Scientist: How does a binder grip exposed strands where isoleucines lie among glutamates, an aspartate and lysines? It has to cover greasy side chains while leaving nearby charges with water or a partner. That is the problem at this site on archaeal ribonuclease P protein component 1.

The target sequence is: MTKNFLRREFIGLRVKIVEAKDKSLEGIEGEIIDETKNMLIIESEGKIKKVAKDIAKFEINGKMVNGKEIKYRPEDRIRKIK

The starting nanobody is: DVQLVESGGGLVQAGGSLGLSCAASGTLGEVLLVGWYRQAPGKQREMVATSNIVGSINYADSAKGRFTISRDNAKNTVYLQMNSLKPEDTAVYYCNYQLLDADGDLAEYWGQGTQVTVSS

Co-folded model of the target and the binder:
Amino acid sequence: MTKNFLRREFIGLRVKIVEAKDKSLEGIEGEIIDETKNMLIIESEGKIKKVAKDIAKFEINGKMVNGKEIKYRPEDRIRKIK
Amino acid sequence: DVQLVESGGGLVQAGGSLGLSCAASGTLGEVLLVGWYRQAPGKQREMVATSNIVGSINYADSAKGRFTISRDNAKNTVYLQMNSLKPEDTAVYYCNYQLLDADGDLAEYWGQGTQVTVSS
């Protein structure tokens, strides 16, 4: 996982939920349409999902991202992750 | 509280055009996704077109090249322009809003539907 990628805006990027505490979320693919400190908001096939970052691992634009490592507001994540 | 009112449906001959509109009223939070769906008699409701807050638009294969979704955010209105209509497009058309309300919770709203009938 590269730190440069974690400093980028995620809104508009493709996402896949690859592992989650809620197993019904695994395999969902879509577009990140909003982000808060604790949540990714994803549009998948006309459905909106709010997914807690800390319960899931994601593939974002082909890069693996552990949701626990990105529990920041987007503006803070972009500034603070070294 | 949100209400959606579709208009513009009616009877049209095959090859013709119709424009649908969906006016949203009430306290809209953050509108994440708007869309048009349709349901023909005896069939399940199916997606026709969607437009999300980041600008991505998706069309059903049956609608591509013939239908155009658009939005006027100042009027809280979403449109579906339907050209080259076929009898197979006959259905009740529904608009759909998915949004975050003031509490940050997801909410979904449907209109009552507008009938589109395409005759040969």
């Amino acid at each position: 996982m590269t730190k440069n990628f974690l400093r980028r805006e995620f809104i508009g990027l493709r996402v896949k939920i690859v592992e989650a505490k809620d197993k019904s979320l695994e395999g969902i693919e879509g577009e990140i349409i909003d982000e808060t400190k604790n949540m990714l908001i994803i549009e998948s096939e006309g459905k909106i999902k709010k997914v807690a970052k800390d319960i899931a691992k994601f593939e974002i634009n082909g890069k693996m991202v552990n949701g626990k490592e990105i529990k920041y507001r987007p503006e803070d994540r972009i500034r603070k992750i070294k | 509280d949100v209400q959606l009112v579709e208009s513009g449906g009616g009877l049209v001959q095959a090859g013709g055009s119709l424009g649908l509109s969906c006016a949203a009223s009430g306290t809209l939070g953050e509108v994440l996704l708007v869309g048009w769906y349709r349901q023909a008699p005896g069939k399940q409701r199916e997606m026709v077109a969607t437009s999300n807050i980041v600008g991505s638009i998706n069309y059903a294969d049956s609608a591509k090249g013939r239908f155009t979704i658009s939005r006027d955010n100042a009027k809280n209105t979403v449109y579906l322009q339907m050209n080259s209509l076929k009898p197979e497009d006959t259905a009740v058309y529904y608009c759909n809003y998915q949004l975050l309300d003031a509490d940050g919770d997801l909410a979904e709203y449907w209109g009552q539907g507008t009938q589109v009938t395409v005759s040969s």

Colleague: The structures and binding outcomes we discuss are computed predictions, not measurements. Numbering runs sequentially along each chain rather than by an antibody scheme, and every mutation is in the nanobody.

Scientist: The first trial is N52L+Q98K. In CDR2, Asn52 hydrogen-bonds to target Glu31 and Glu43 and rests on Ile33. In CDR3, Gln98 bonds to the target backbone at Gly46 and Ile48. What happens?

Colleague: The calculation strongly disfavors the pair and cannot place the variant reliably. Losing those hydrogen bonds may be why, but neither mutation can be singled out. The starting design remains the incumbent, our best so far.

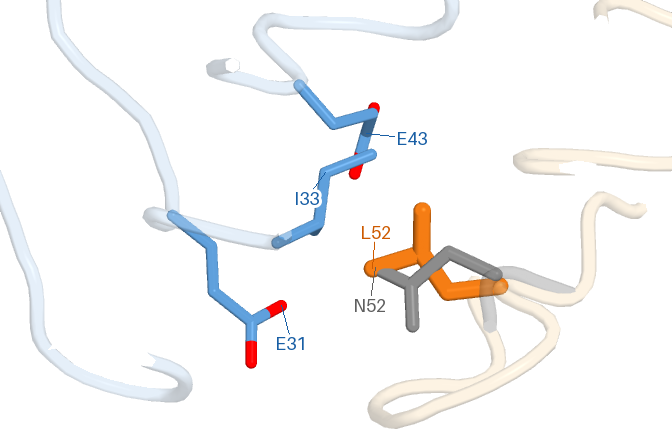
N52L, laid onto the earlier pose, with the old side chain gray, the new one orange, and target Glu31, Ile33 and Glu43 blue. Dashes in these pictures mark polar contacts in a single prediction; the text follows the consensus of the predictions, so the two can differ.

Scientist: What about L33K? Leu33, in CDR1, lies against target Glu43, Gly46 and Ile48.

Colleague: It is neither favored nor disfavored. The lysine forms a salt bridge with target Glu43 and bonds to the Gly46 backbone, but binder Gln98 loses both backbone bonds, so gains and losses may cancel.

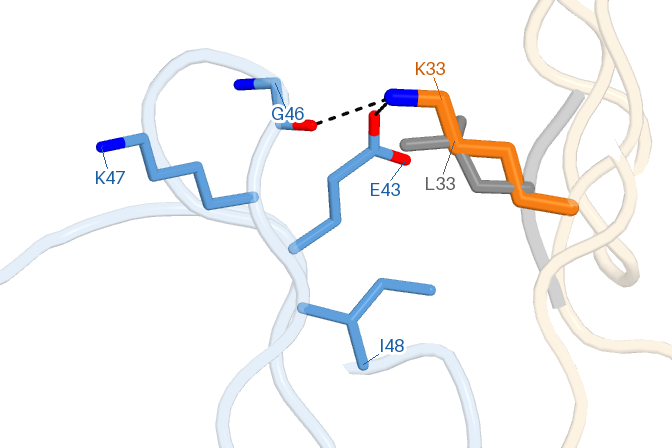
L33K beside target Glu43, Gly46, Lys47 and Ile48.

Scientist: And N58L, where CDR2's Asn58 only grazes target Glu43?

Colleague: The calculation has no preference. Leucine brushes target Glu43, Glu45 and Gly46, and binder Thr50 gains a hydrogen bond to Glu43. This acidic edge probably offers leucine little.

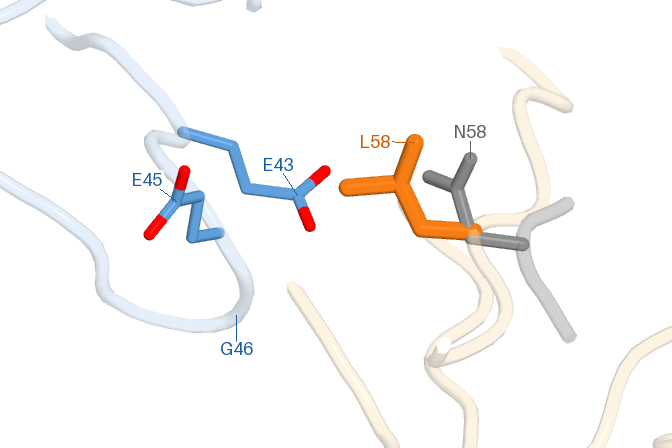
N58L near target Glu43, Glu45 and Gly46.

Scientist: Gly104 in CDR3 hydrogen-bonds through its backbone to target Lys50. How does G104R fare?

Colleague: It comes out level. Arginine keeps that bond and adds a salt bridge to target Asp34, which perhaps only repays the cost of restraining a long, well-hydrated side chain.

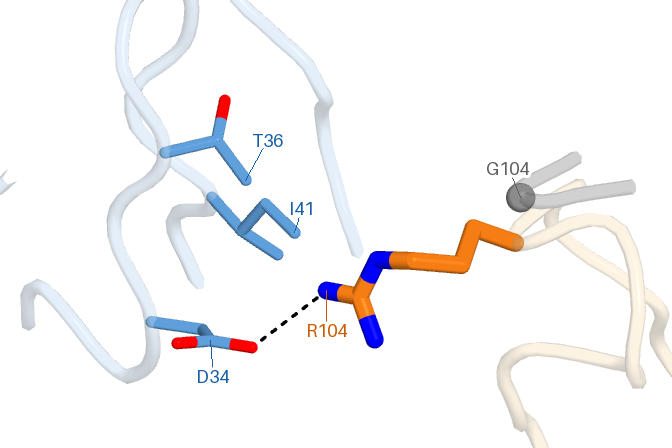
G104R with target Asp34, Thr36 and Ile41.

Scientist: V54F+S56H changes CDR2, where Val54 touches target Glu31 and Ile33, and Ser56 hydrogen-bonds to that glutamate. What is the verdict?

Colleague: The pair is disfavored. Phenylalanine extends its reach to target Ile11 and Gly12, and histidine keeps the hydrogen bond, but binder Asn52 loses its bond to target Glu43. The added bulk may shift the loop.

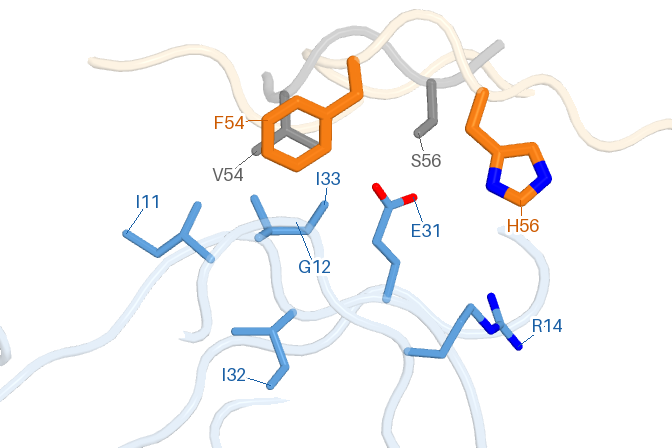
V54F+S56H with target Ile11, Gly12, Glu31 and Ile33.

Scientist: Take L32N+N52D. Leu32 in CDR1 covers target Ile33 and Ile48, while Asn52 links target Glu31 and Glu43.

Colleague: That is heavily disfavored, and no dependable binding arrangement emerges. An aspartate between two glutamates would plausibly be repelled, though its effect isn't separated from the leucine's loss.

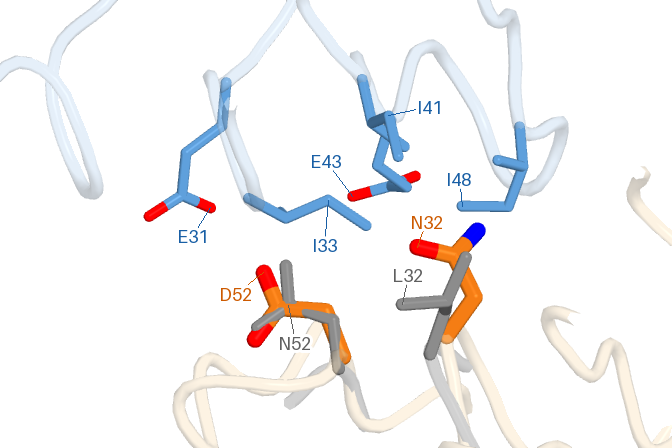
L32N+N52D, laid onto the earlier pose, with target Glu31, Ile33, Glu43 and Ile48.

Scientist: What of L32M+L106S? Leu32 sits on those two isoleucines, and CDR3's Leu106 on target Ile48 and Lys50.

Colleague: The calculation disfavors it. Methionine keeps both isoleucines and reaches target Asp34, but serine makes no lasting contact, and binder Ile53 leaves target Ile33. Lost hydrophobic packing is a likely cause.

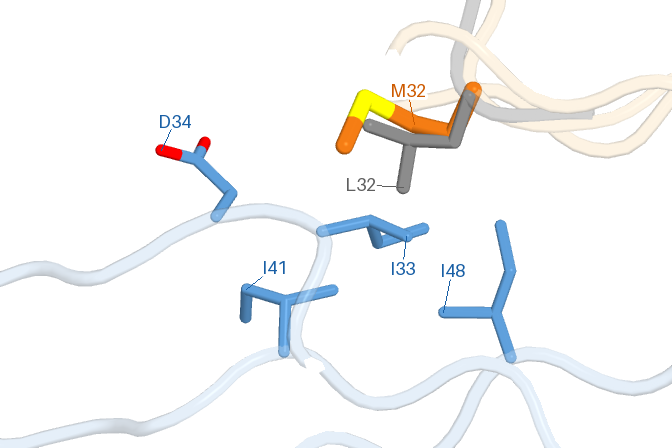
L32M among target Ile33, Asp34, Ile41 and Ile48.

Scientist: Next is I53K+N58K, both in CDR2. Ile53 leans on target Ile33, and Asn58 hardly reaches target Glu43.

Colleague: This pair is favored and becomes the incumbent, so both lysines carry forward. Lys53 forms a salt bridge with target Asp34, and Lys58 with target Glu43, despite lying near the target's positive Arg14. Matching the acidic patch probably helps, though neither lysine can take the credit alone.

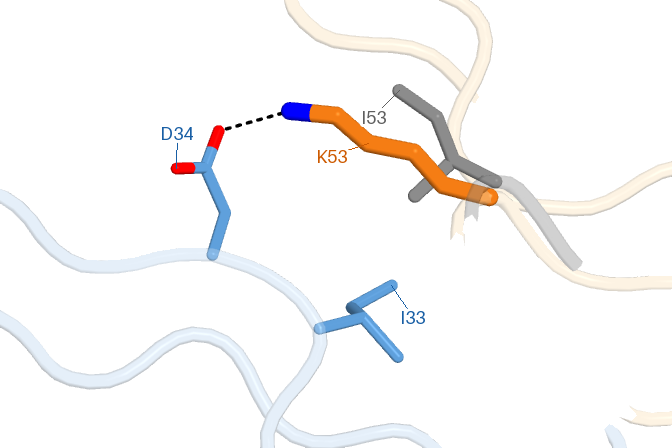
I53K beside target Ile33 and Asp34.

Scientist: How about N52Y+L106I? Asn52 holds target Glu31 and Glu43, and Leu106 meets target Ile48 and Lys50.

Colleague: It is disfavored by a wide margin, with no trustworthy placement to inspect. Tyrosine may be too large for the asparagine's space, and isoleucine's different branching could also matter.

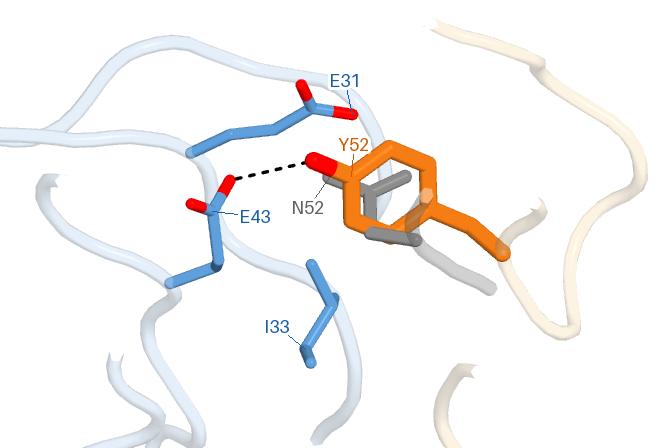
N52Y with target Glu31, Ile33 and Glu43.

Scientist: L33Y puts a ring where Leu33 touches target Glu43, Gly46 and Ile48. What follows?

Colleague: A tie, so the incumbent stays. Tyrosine touches the same residues, and binder Leu106 picks up target Lys49. Since lysine was also tolerated, position 33 seems permissive.

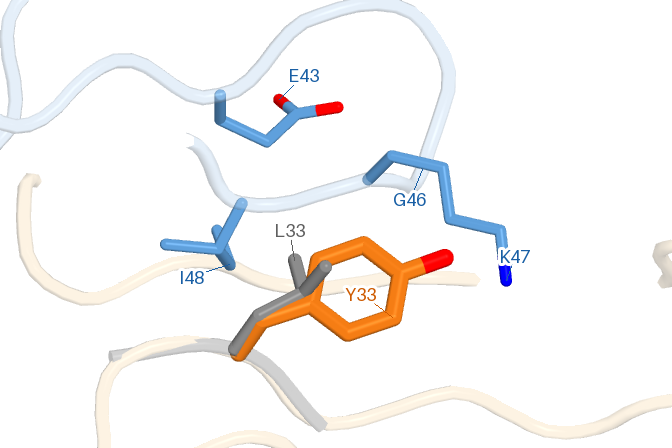
L33Y beside target Glu43, Gly46, Lys47 and Ile48.

Scientist: And L32S, shrinking the leucine that spans target Ile33 and Ile48?

Colleague: The calculation favors neither version. Serine retains only Ile48, and binder Asn52 loses its bond to target Glu43. However, binder Lys53 settles onto target Ile33, and Gln98 onto target Lys47, which may compensate.

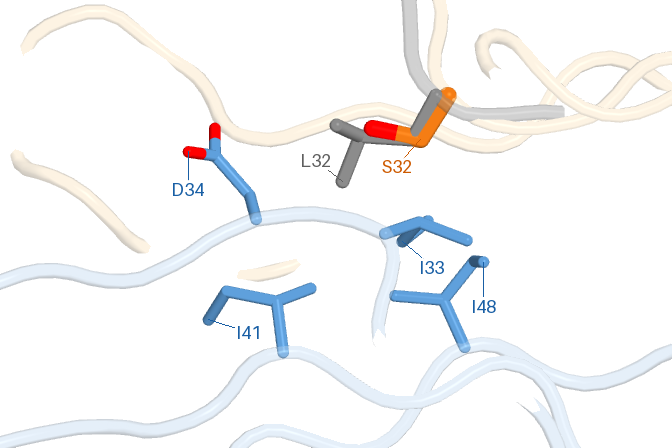
L32S among target Ile33, Asp34, Ile41 and Ile48.

Scientist: Thr50 in CDR2 has no consistent contact with the target. What does T50S do?

Colleague: It leaves the prediction essentially unchanged. Serine finds no regular partner either, so the missing methyl group apparently matters little.

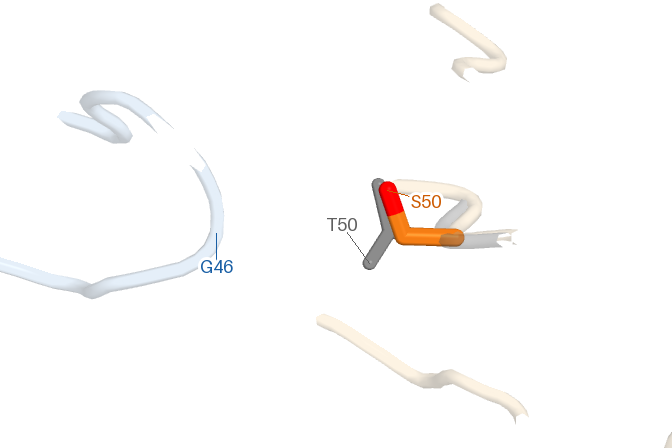
T50S with target Gly46.

Scientist: Consider L106F, enlarging the leucine that lies against target Ile48 and Lys50.

Colleague: It is strongly disfavored. Phenylalanine touches the same residues, but binder Gly104 loses its backbone bond to target Lys50. The ring may push CDR3 out of position, so being hydrophobic appears insufficient here.

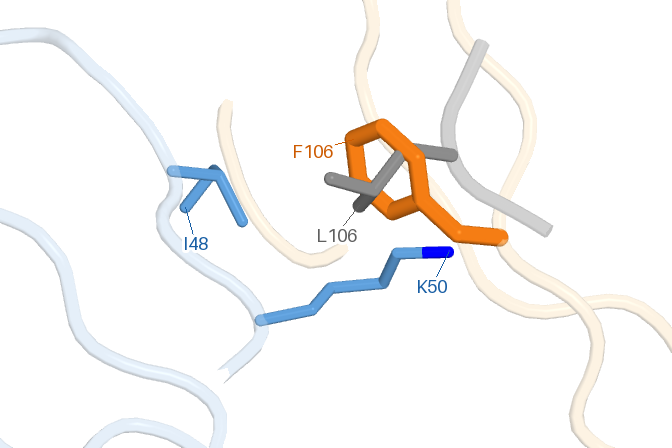
L106F against target Ile48 and Lys50.

Scientist: What about N52K+L106A? Again, Asn52 bonds to target Glu31 and Glu43, and Leu106 covers target Ile48 and Lys50.

Colleague: The calculation disfavors it sharply. Lysine forms salt bridges with both glutamates, and binder Asp105 with target Lys50. Yet alanine keeps only target Ile48, binder Leu33 loses target Glu43, and binder Val54 trades target Glu31 and Ile33 for Ile11. The new charge pairs seemingly cannot offset the disturbed packing, whichever mutation causes it.

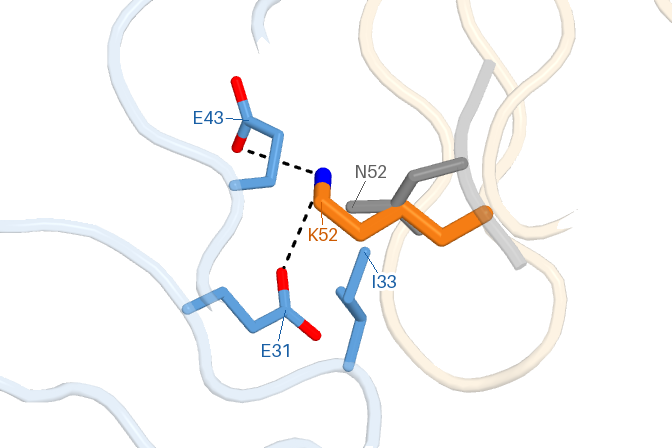
N52K with target Glu31, Ile33 and Glu43.

Scientist: L100I+L106F combines the phenylalanine at that Leu106 contact with a change to CDR3's Leu100, which just skims target Asp34 and Lys50. How does it compare?

Colleague: It is disfavored against the incumbent. Isoleucine has no persistent contact, and phenylalanine still meets target Ile48 and Lys50. Binder Gly104 again loses its bond, and binder Glu108 loses a salt bridge to target Lys47. Given its result alone, L106F is the likelier cause.

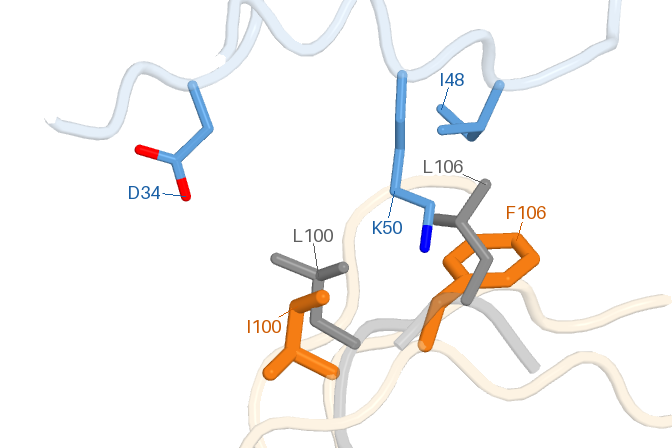
L100I+L106F near target Asp34, Ile48 and Lys50.

Scientist: And L100R, from that same glancing contact with target Asp34 and Lys50?

Colleague: Neither design is preferred. Arginine makes a salt bridge to target Asp34, but as with G104R, reaching that charge from CDR3 seems to bring little net benefit.

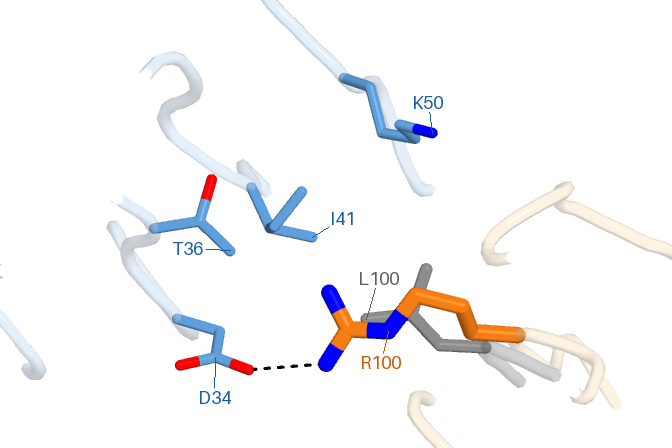
L100R with target Asp34, Thr36, Ile41 and Lys50.

Scientist: V54N puts an amide where Val54 rests on target Glu31 and Ile33. What happens?

Colleague: The calculation favors it, and it joins the incumbent. Asparagine hydrogen-bonds to the backbone of target Ile33. Binder Thr50 gains a bond to target Glu43, and binder Lys58 a salt bridge to target Glu31. Fastening onto the strand's backbone may seat the whole loop better.

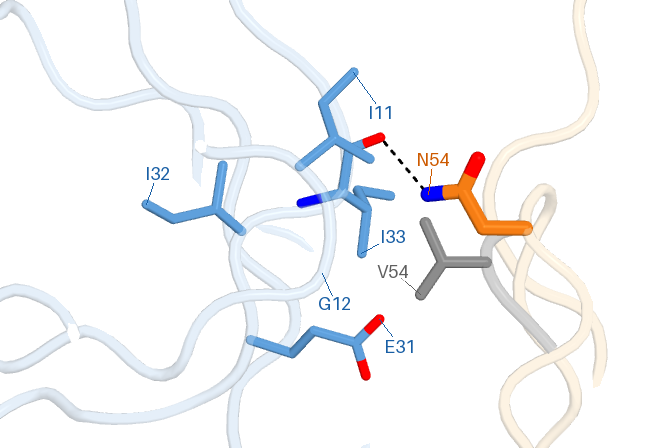
V54N with target Ile11, Gly12, Glu31, Ile32 and Ile33.

Scientist: Which design is best overall?

Colleague: The one carrying I53K+V54N+N58K. It is strongly favored over the start, although its predicted interface is only moderately confident.

Its sequence is: DVQLVESGGGLVQAGGSLGLSCAASGTLGEVLLVGWYRQAPGKQREMVATSNKNGSIKYADSAKGRFTISRDNAKNTVYLQMNSLKPEDTAVYYCNYQLLDADGDLAEYWGQGTQVTVSS

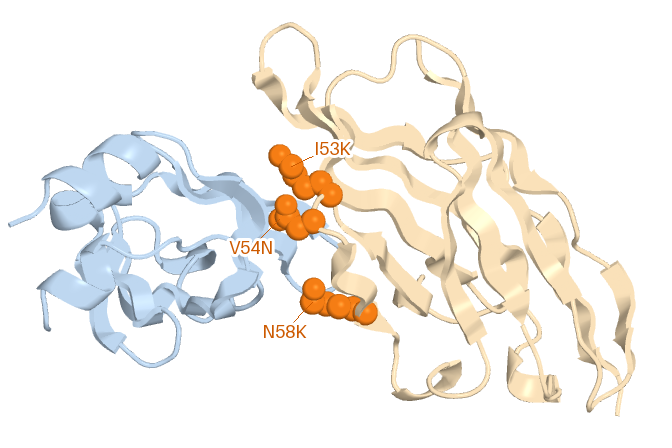
The final complex, with the target pale blue, the binder pale orange, and the side chains of I53K+V54N+N58K as orange spheres.

Scientist: So what does this target want from a binder?

Colleague: The predictions favor a polar, positively charged CDR2 facing the target's Glu31, Asp34 and Glu43. That means lysines at binder positions 53 and 58, hydrogen bonds from Thr50, Asn52 and Ser56, and Asn54 reaching the target backbone. In CDR3, they favor keeping Leu106 on target Ile48 and Lys50, alongside the hydrogen bonds of Gln98 and Gly104. Binder Leu32 and Leu33 cover the target's isoleucines but tolerate some substitution.

They argue against phenylalanine at 106 and against adding bulk at 54 and 56 together. Every replacement of Asn52 is strongly disfavored, though always in company with another mutation. Extra salt bridges from positions 33, 100 or 104 bring no predicted gain in binding, so a new charge is best judged by where it sits and which existing contacts survive it.